The target was a DUF5659 domain-containing protein from Bacillaceae. Its site combined a helical face, where glycine and alanine lay beside larger hydrophobic and charged residues, with neighboring strands and loops.

Target sequence: MDKTTAMEIIKNESLENYCFFCEDINKEEAVVITENDIEWIVFTNDERGTKISEKVYKEESKALMDFIERLRGGRALRQYINGKRGVD

Starting 90-residue minibinder: GLNIAEISEDGAMIFAYRVPDEDGEKDEYIVAVRQETDDGELEWFFYEFEDLLSVLDFLRKLAEENPDLKDIAEEAIAEVEEELEAELAQ

Here is the predicted structure of the unmutated complex.
């Protein structure tokens, strides 16, 4: 998987609440993928801005897959909650 | 809602989240598990709990009974334990 394919998946599946190699890696309630000189980093910021489940990868494709899977999980959870309680 | 853990590996996933209940009077906890069914398809399963100790008991049982989920369940347990410690410190 590369960045282009990841962005196509995000669009086609209407995935939300992310920072995809963006400037503001502290975006609350967002899954973040970012990189430094030697590795890729994936984590999720909670409502308090705390990083949870931080993972470091040596391969971009694995980091992109983790990032996409977290977004899919978030979508599934929102659909479950909305279905149980009705959309408001 | 508050994300507690988001762990995935090889298509399997365990996601733990804290949400206010329908009345907004207390928190409930949701664990979402994606795993392969007997048909070979990945499906989502949702489990609801009233406290983090119940979440931990569930995740430990999940790890014991499902070898394919053991590693990600143990990672999720560690994240839930951190959240429990933070709650008790308040």
């Amino acid at each position: 998987m590369d960045k282009t394919t990841a962005m196509e998946i995000i669009k086609n599946e209407s995935l939300e609440n992310y920072c995809f190699f963006c400037e503001d890696i502290n975006k609350e309630e967002a899954v973040v993928i970012t990189e430094n000189d030697i590795e890729w980093i994936v984590f999720t910021n909670d409502e308090r801005g705390t990083k949870i489940s931080e993972k470091v990868y040596k391969e971009e494709s694995k980091a992109l897959m983790d990032f996409i899977e977290r977004l899919r999980g978030g979508r599934a959870l929102r659909q479950y909650i909305n279905g149980k309680r009705g959309v408001d | 809602g508050l994300n507690i853990a988001e762990i995935s590996e090889d298509g399997a996933m365990i996601f733990a989240y804290r949400v206010p209940d329908e009345d907004g009077e207390k928190d409930e906890y949701i664990v979402a598990v994606r795993q392969e069914t007997d048909d070979g398809e990945l499906e989502w399963f949702f489990y609801e709990f009233e406290d983090l100790l119940s979440v931990l008991d569930f995740l430990r049982k999940l790890a014991e009974e499902n070898p394919d989920l053991k590693d990600i369940a143990e990672e999720a347990i560690a994240e839930v334990e951190e959240e429990l410690e933070a709650e008790l410190a308040q």

Nothing was measured here: all structures and outcomes were computed predictions. The binder laid its four strands against the target, largely along the helical stretch from target Glu69 to Arg85, while its second helix reached target Ser53 and Lys55. Each mutant was made from the template, the best design at that point. Residues belong to the binder unless marked as the target's.

## Mutant 1: p.Glu6Gln and p.Glu79Asp

Against the template, p.Glu6Gln with p.Glu79Asp likely tied on predicted binding. In the first strand, Gln6 kept the hydrogen bonds to target Thr44 and Ser53 and still lay against target Arg70, suggesting that the charge was dispensable. In the second helix, the shorter Asp79 still hydrogen-bonded to target Ser53, though no longer to its backbone. Neither change was kept.

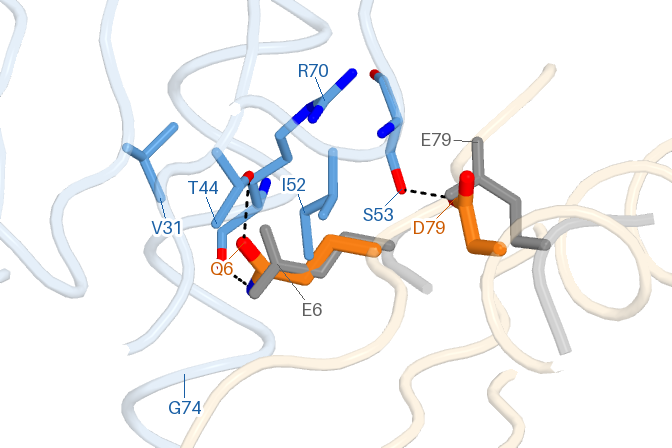
p.Glu6Gln and p.Glu79Asp near target Thr44, Ser53 and Arg70, with old side chains gray, new ones orange and target residues blue. Each close-up shows one of several predicted models, with close polar atoms joined by dashes; the text counts only contacts that most of the models share.

## Mutant 2: p.Phe15Ile

The change p.Phe15Ile was predicted to give a better binder than the template. Both side chains, on the second strand, rested on target Gly73. Nearby, Met13 gained contact with target Arg70 and Tyr17 with target Ile81, although Pro20 lost its backbone hydrogen bond to target Arg85. Removing the bulky ring may have let the sheet settle better against the helix. This mutant became the template.

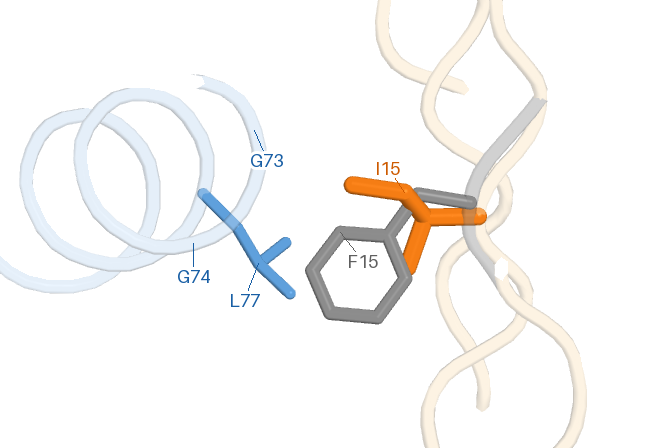
p.Phe15Ile with target Gly73, Gly74 and Leu77.

## Mutant 3: p.Ser8Val

With p.Ser8Val, modelled binding was neither tighter nor looser. Ser8, in the first strand, had only grazed target Asp66 and Glu69. Valine leaned on target Glu69 to no evident benefit, and serine stayed.

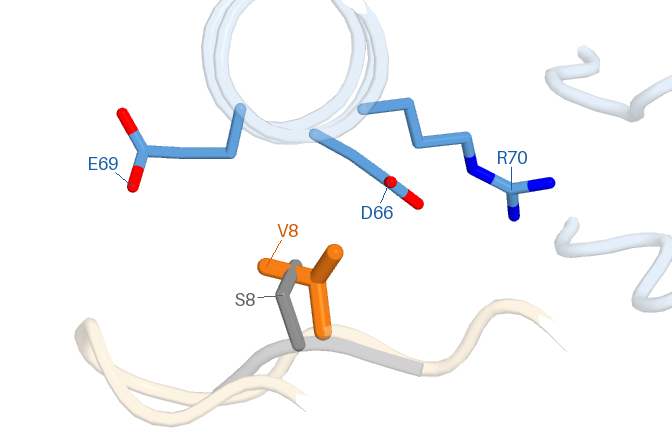
p.Ser8Val near target Asp66, Glu69 and Arg70.

## Mutant 4: p.Trp44Val

The change p.Trp44Val was expected to strongly disfavor complex formation. From the fourth strand, tryptophan had covered target Gly73 and Ala76, whereas valine made no lasting contact. Such small residues leave a shallow nonpolar patch on a helix, which valine was probably too short to shield. The template stood.

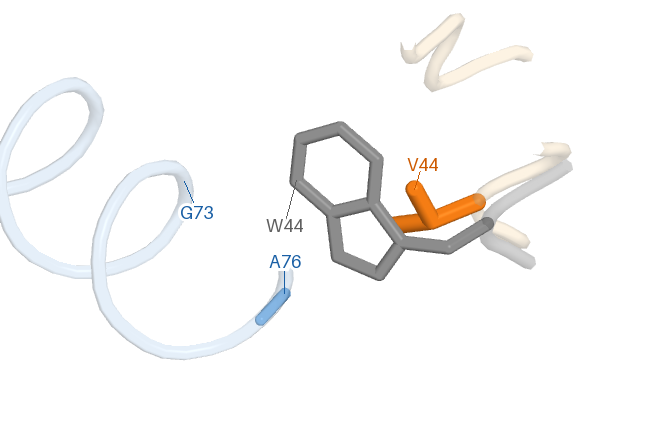
p.Trp44Val opposite target Gly73 and Ala76.

## Mutant 5: p.Glu79Phe

Against the template, p.Glu79Phe lost heavily on predicted binding and was dropped. The ring still touched target Ser53 but could not reproduce glutamate's hydrogen bonds to its side chain and backbone. With no other contacts altered, the missing polar pairing was the likely cause.

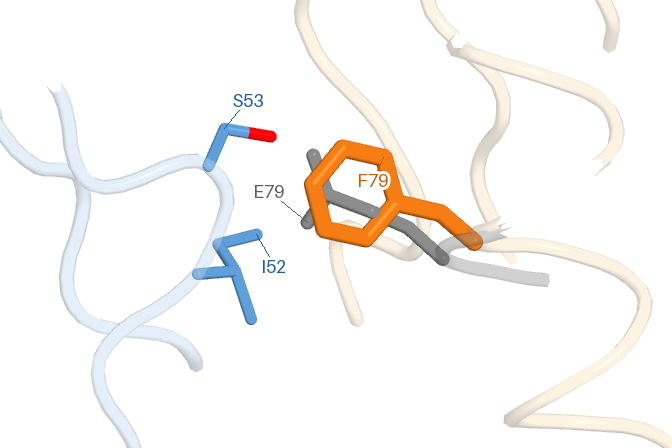
p.Glu79Phe beside target Ile52 and Ser53.

## Mutant 6: p.Trp44His

The change p.Trp44His was predicted to leave a poorer binder and was not kept. Histidine held on to target Ala76 but no longer covered target Gly73. The penalty was milder than valine's, plausibly because this small, polar ring still gave partial cover to the nonpolar patch.

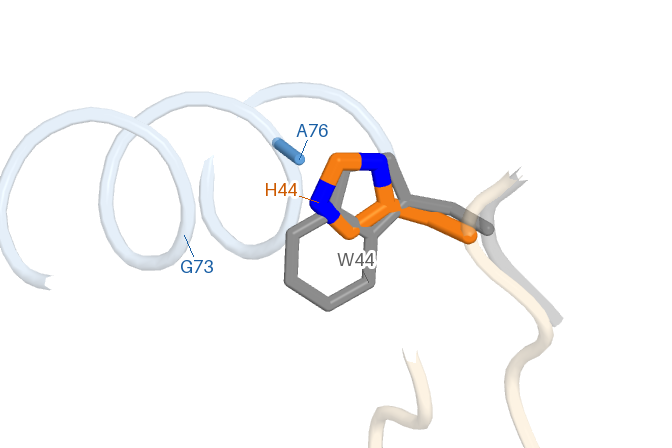
p.Trp44His with target Gly73 and Ala76.

## Mutant 7: p.Gly1His and p.Glu75Val

Together, p.Gly1His and p.Glu75Val made computed binding looser. At the N terminus, histidine lost glycine's backbone hydrogen bond to target Glu47. In the second helix, valine removed the salt bridge to target Lys55. Either loss could have been responsible, and both changes were discarded.

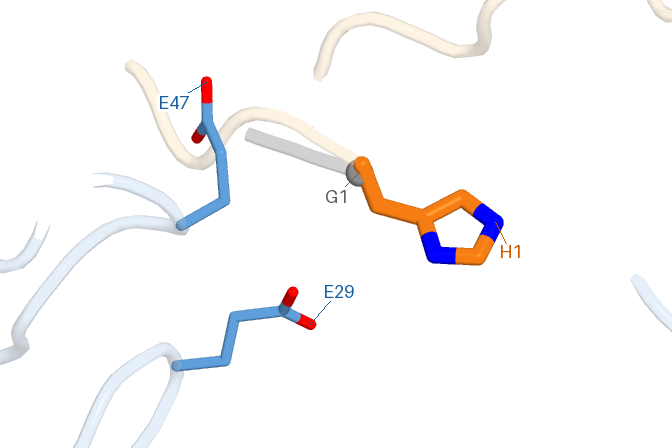
p.Gly1His near target Glu29 and Glu47.

## Mutant 8: p.Ile7Val and p.Ile30Asn

The pair p.Ile7Val and p.Ile30Asn was predicted to disfavor complex formation and was dropped. Position 7 only skimmed the target with either residue. Ile30, in the third strand, had nestled among target Leu77, Tyr80 and Ile81, a hydrophobic cluster that polar asparagine failed to engage. That seemed the likelier cause, though it was not isolated.

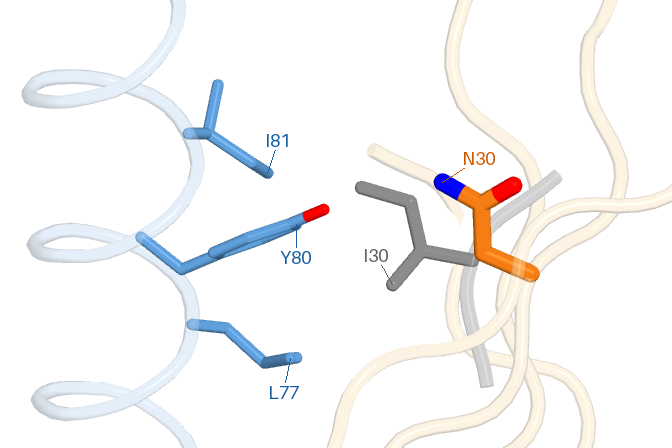
p.Ile30Asn facing target Leu77, Tyr80 and Ile81.

## Mutant 9: p.Trp44Met

Against the template, p.Trp44Met likely tied on modelled binding. Methionine only brushed target Gly73 and Ala76, which tryptophan had covered, so contacts alone did not explain the tie. A long, flexible, nonpolar chain may have shielded the patch better than valine or histidine. Tryptophan was retained.

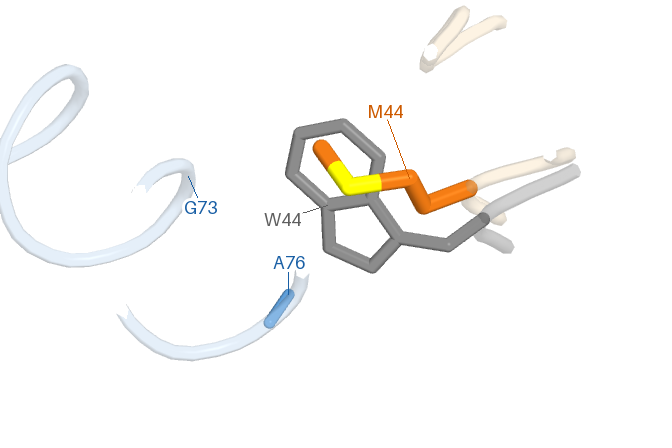
p.Trp44Met near target Gly73 and Ala76.

## Mutant 10: p.Ile15Met and p.Glu83Arg

Combining p.Ile15Met and p.Glu83Arg was predicted to leave binding about unchanged. Met15 stayed on target Gly73 and also reached target Leu77. The charge reversal at position 83, in the second helix, switched its salt bridge from target Arg48 to target Glu47. Packing lost by Leu2 and Glu6 may have offset any gain, and the template stood.

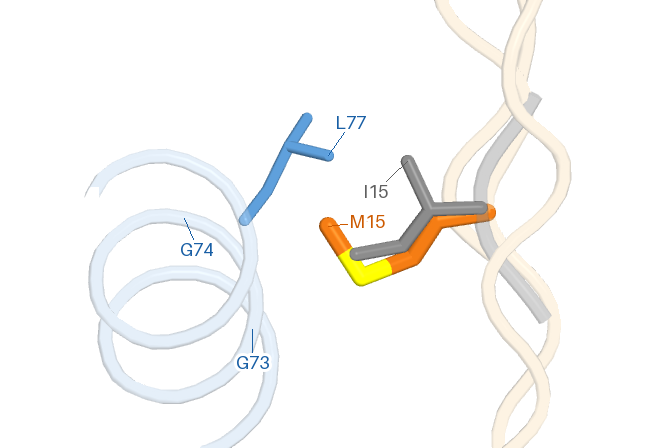
p.Ile15Met beside target Gly73, Gly74 and Leu77.

## Mutant 11: p.Glu22Arg and p.Glu79Ile

With p.Glu22Arg and p.Glu79Ile, the binder was expected to hold more loosely. Loop residue Glu22 had formed a salt bridge with target Arg85, which arginine could not do. Ile79 lost the hydrogen bonds to target Ser53, echoing phenylalanine, although here the cost could not be assigned to one change. Neither was kept.

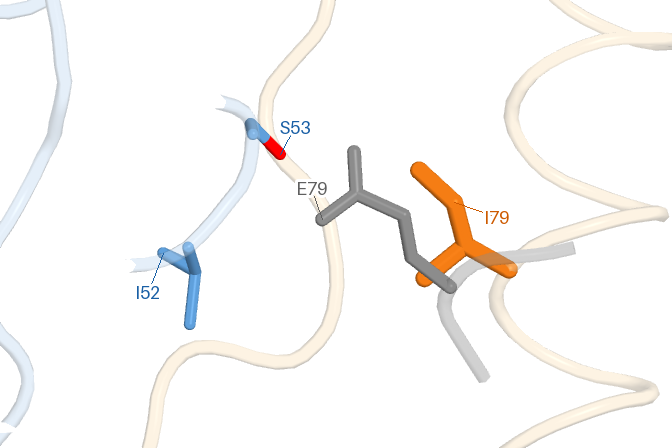
p.Glu79Ile near target Ile52 and Ser53.

## Mutant 12: p.Ser8Asp and p.Phe46Val

Together, p.Ser8Asp and p.Phe46Val were predicted to strongly disfavor complex formation and were discarded. The binder could not be placed reliably, so its new contacts were unknown. Phe46, in the fourth strand, had spanned target Ala76, Leu77 and Tyr80. Shrinking it may have hollowed the interface, while Asp8 may have repelled target Asp66 and Glu69.

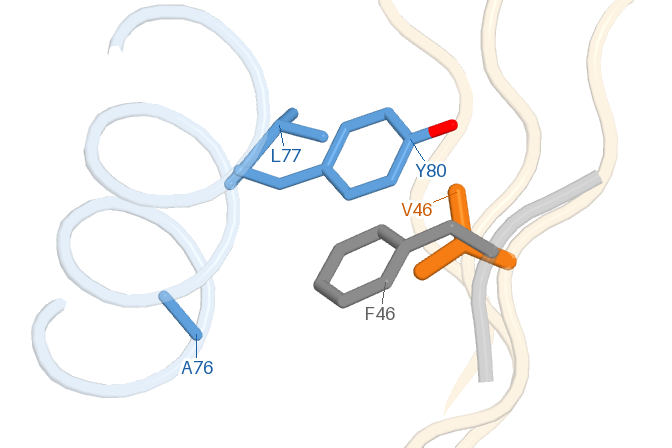
p.Phe46Val with target Ala76, Leu77 and Tyr80.

## Mutant 13: p.Gly1Trp and p.Met13Asn

Against the template, p.Gly1Trp with p.Met13Asn lost by a wide margin on computed binding. Trp1 kept the backbone hydrogen bond to target Glu47 and added packing against target Leu77, Arg78 and Ile81. Meanwhile, Asn13 gave up methionine's hold on target Glu69 and Arg70, and Tyr17 lost target Ile81. Either an intruding tryptophan or the shorter, polar asparagine could have weakened the second strand's fit. Both were dropped.

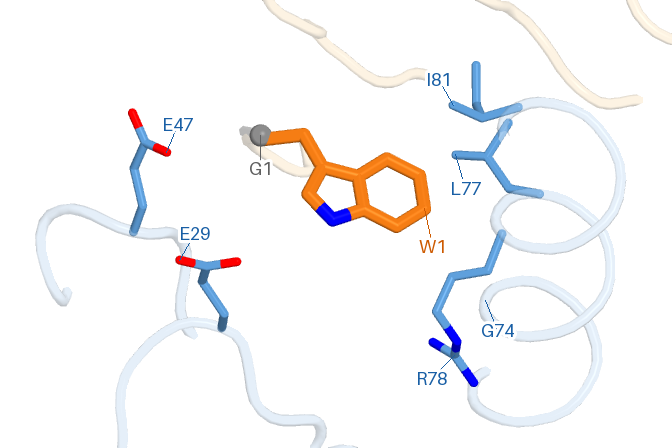
p.Gly1Trp with target Glu47, Leu77, Arg78 and Ile81.

## Mutant 14: p.Asn3Asp and p.Ile30Val

The pair p.Asn3Asp and p.Ile30Val was predicted to give a comparable binder and was not adopted. Asp3, in the first strand, stayed on target Thr44 and added target Ile52. Val30 lost target Ile81 but kept target Leu77 and Tyr80. Set beside the asparagine result, this suggested that hydrophobicity mattered more than exact size at position 30.

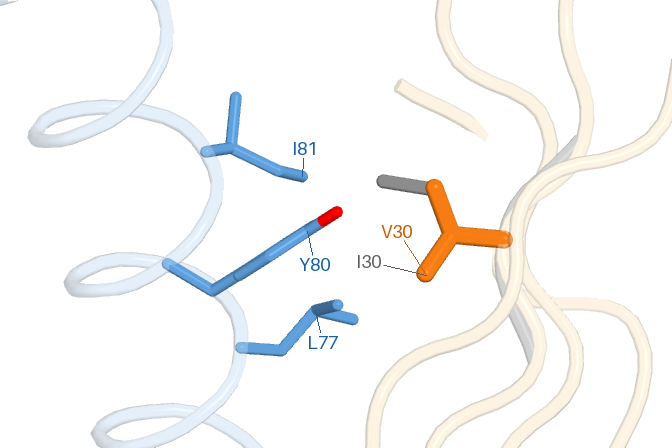
p.Ile30Val opposite target Leu77, Tyr80 and Ile81.

## Mutant 15: p.Ala5Tyr and p.Glu6Tyr

The changes p.Ala5Tyr and p.Glu6Tyr made modelled binding far looser. Position 5 remained marginal, but Tyr6 lost glutamate's hydrogen bonds to target Thr44 and Ser53 and its salt bridge to target Arg70. The binder shifted, carrying Leu2 from target Asp46, Glu47 and Arg48 to target Ile81. The first strand probably could not fit one or both rings in its original position. The template stood.

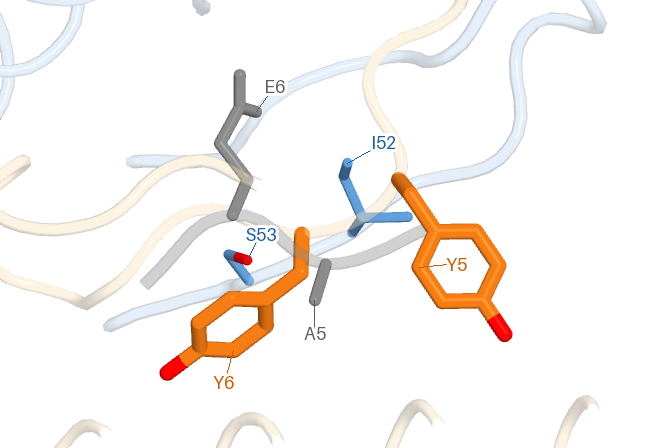
p.Ala5Tyr and p.Glu6Tyr near target Ile52 and Ser53, with the old binder laid onto the new pose.

## Mutant 16: p.Ile4Gln

The change p.Ile4Gln was expected to strongly disfavor complex formation and was rejected. Ile4 had only grazed target Ile52, and glutamine only grazed target Ser53, so direct contacts explained little. Yet the binder moved, pairing Glu6 with target Lys55 and pulling Leu2 off its partners. Isoleucine, which favors strands, may have held the first strand in shape.

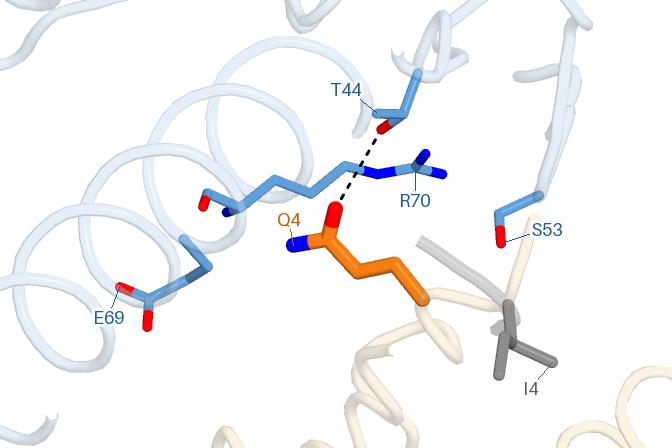
p.Ile4Gln with target Thr44, Ser53, Glu69 and Arg70, the old binder overlaid on the new pose.

## Mutant 17: p.Glu48Asp

Against the template, p.Glu48Asp likely tied on predicted binding. The shorter acid, in the fourth strand, preserved the hydrogen bond to target Tyr80 and the salt bridge to target Lys84, so either length apparently served. Glutamate stayed.

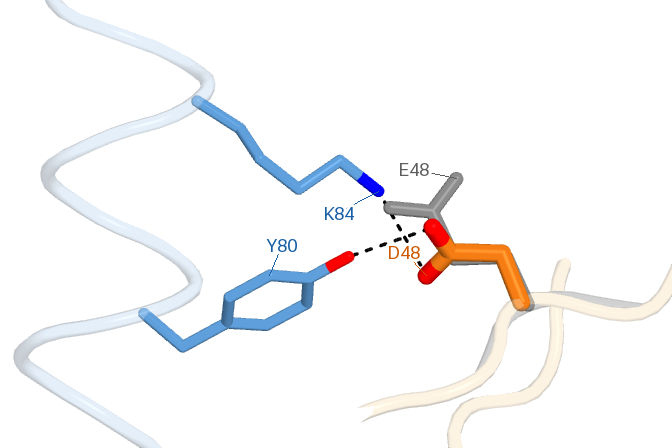
p.Glu48Asp beside target Tyr80 and Lys84.

## Mutant 18: p.Gly1Ser and p.Leu2Lys

Together, p.Gly1Ser and p.Leu2Lys were predicted to give a better binder. Ser1 lost the backbone hydrogen bond to target Glu47, while Lys2 traded leucine's packing on target Asp46, Glu47 and Arg48 for a salt bridge to target Asp46. Lysine plausibly suited these acidic residues, but neither change was tested alone. Elsewhere, Ser8 hydrogen-bonded to target Asp66, Pro20 regained its backbone bond to target Arg85, and target Arg48 parted from both the like-charged Arg18 and its partner Glu83. This mutant became the template.

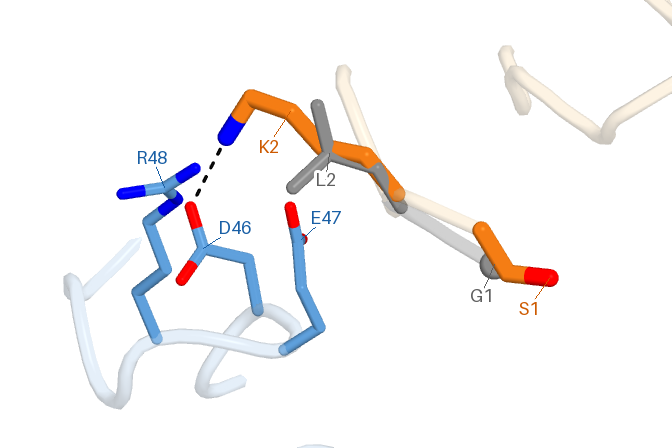
p.Gly1Ser and p.Leu2Lys near target Asp46, Glu47 and Arg48.

## Mutant 19: p.Asp10Gly

With p.Asp10Gly, computed binding was neither tighter nor looser, and aspartate stayed. This loop position made no lasting target contact in either form. Lys2 lost its salt bridge to target Asp46 while Arg18 gained one to target Glu47, hinting that charge pairings there could substitute for each other.

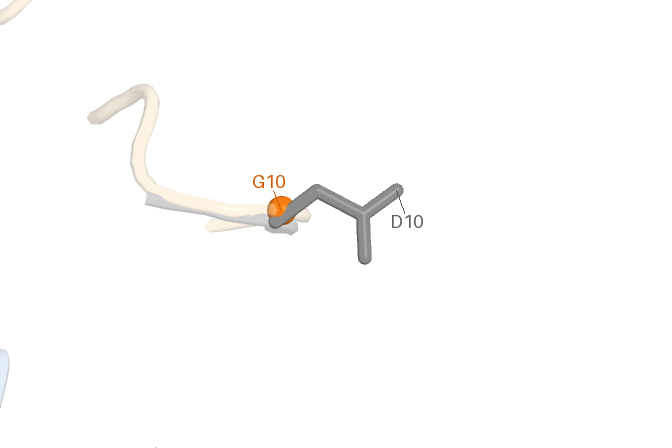
p.Asp10Gly, with no target residue close enough to be drawn.

## What the predictions favored

The best design was mutant 18, which carried p.Gly1Ser, p.Leu2Lys and p.Phe15Ile and was predicted to bind far better than the start.

Final sequence: SKNIAEISEDGAMIIAYRVPDEDGEKDEYIVAVRQETDDGELEWFFYEFEDLLSVLDFLRKLAEENPDLKDIAEEAIAEVEEELEAELAQ

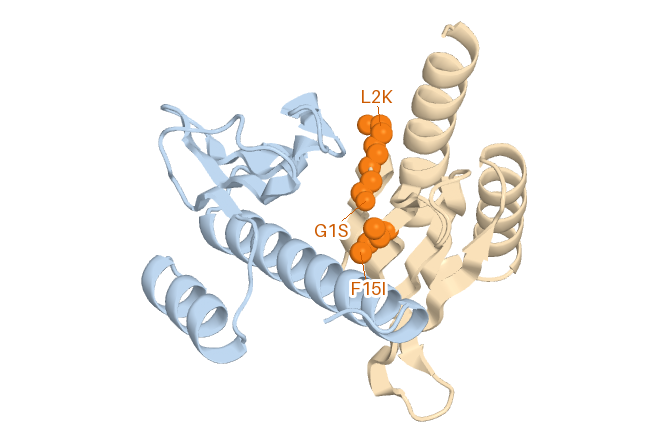
The final complex, with the target pale blue, the binder pale orange and side chains that differ from the start as orange spheres.

The predictions favored a hydrophobic sheet face fitted to the target helix. Over target Gly73 and Ala76, that meant isoleucine, or possibly methionine, rather than phenylalanine at position 15, and tryptophan or methionine at 44. Around target Leu77, Tyr80 and Ile81, it meant isoleucine or valine at 30, alongside Tyr17 and Phe46, while Met13 covered target Glu69 and Arg70. Evidence for positions 13, 30 and 46 came only from paired changes, and Tyr17 was never varied.

Around that core, the predictions favored polar partners: glutamate or glutamine at 6 for target Thr44, an acid at 79 for target Ser53, and an acid at 48 for target Tyr80 and Lys84. Lys2 near target Asp46 and Glu75 near target Lys55 probably helped as well. The changes to avoid, by these predictions, were short or polar side chains in the hydrophobic core, nonpolar ones at 79, paired bulky rings at 5 and 6, and a polar replacement for Ile4, even though it scarcely met the target.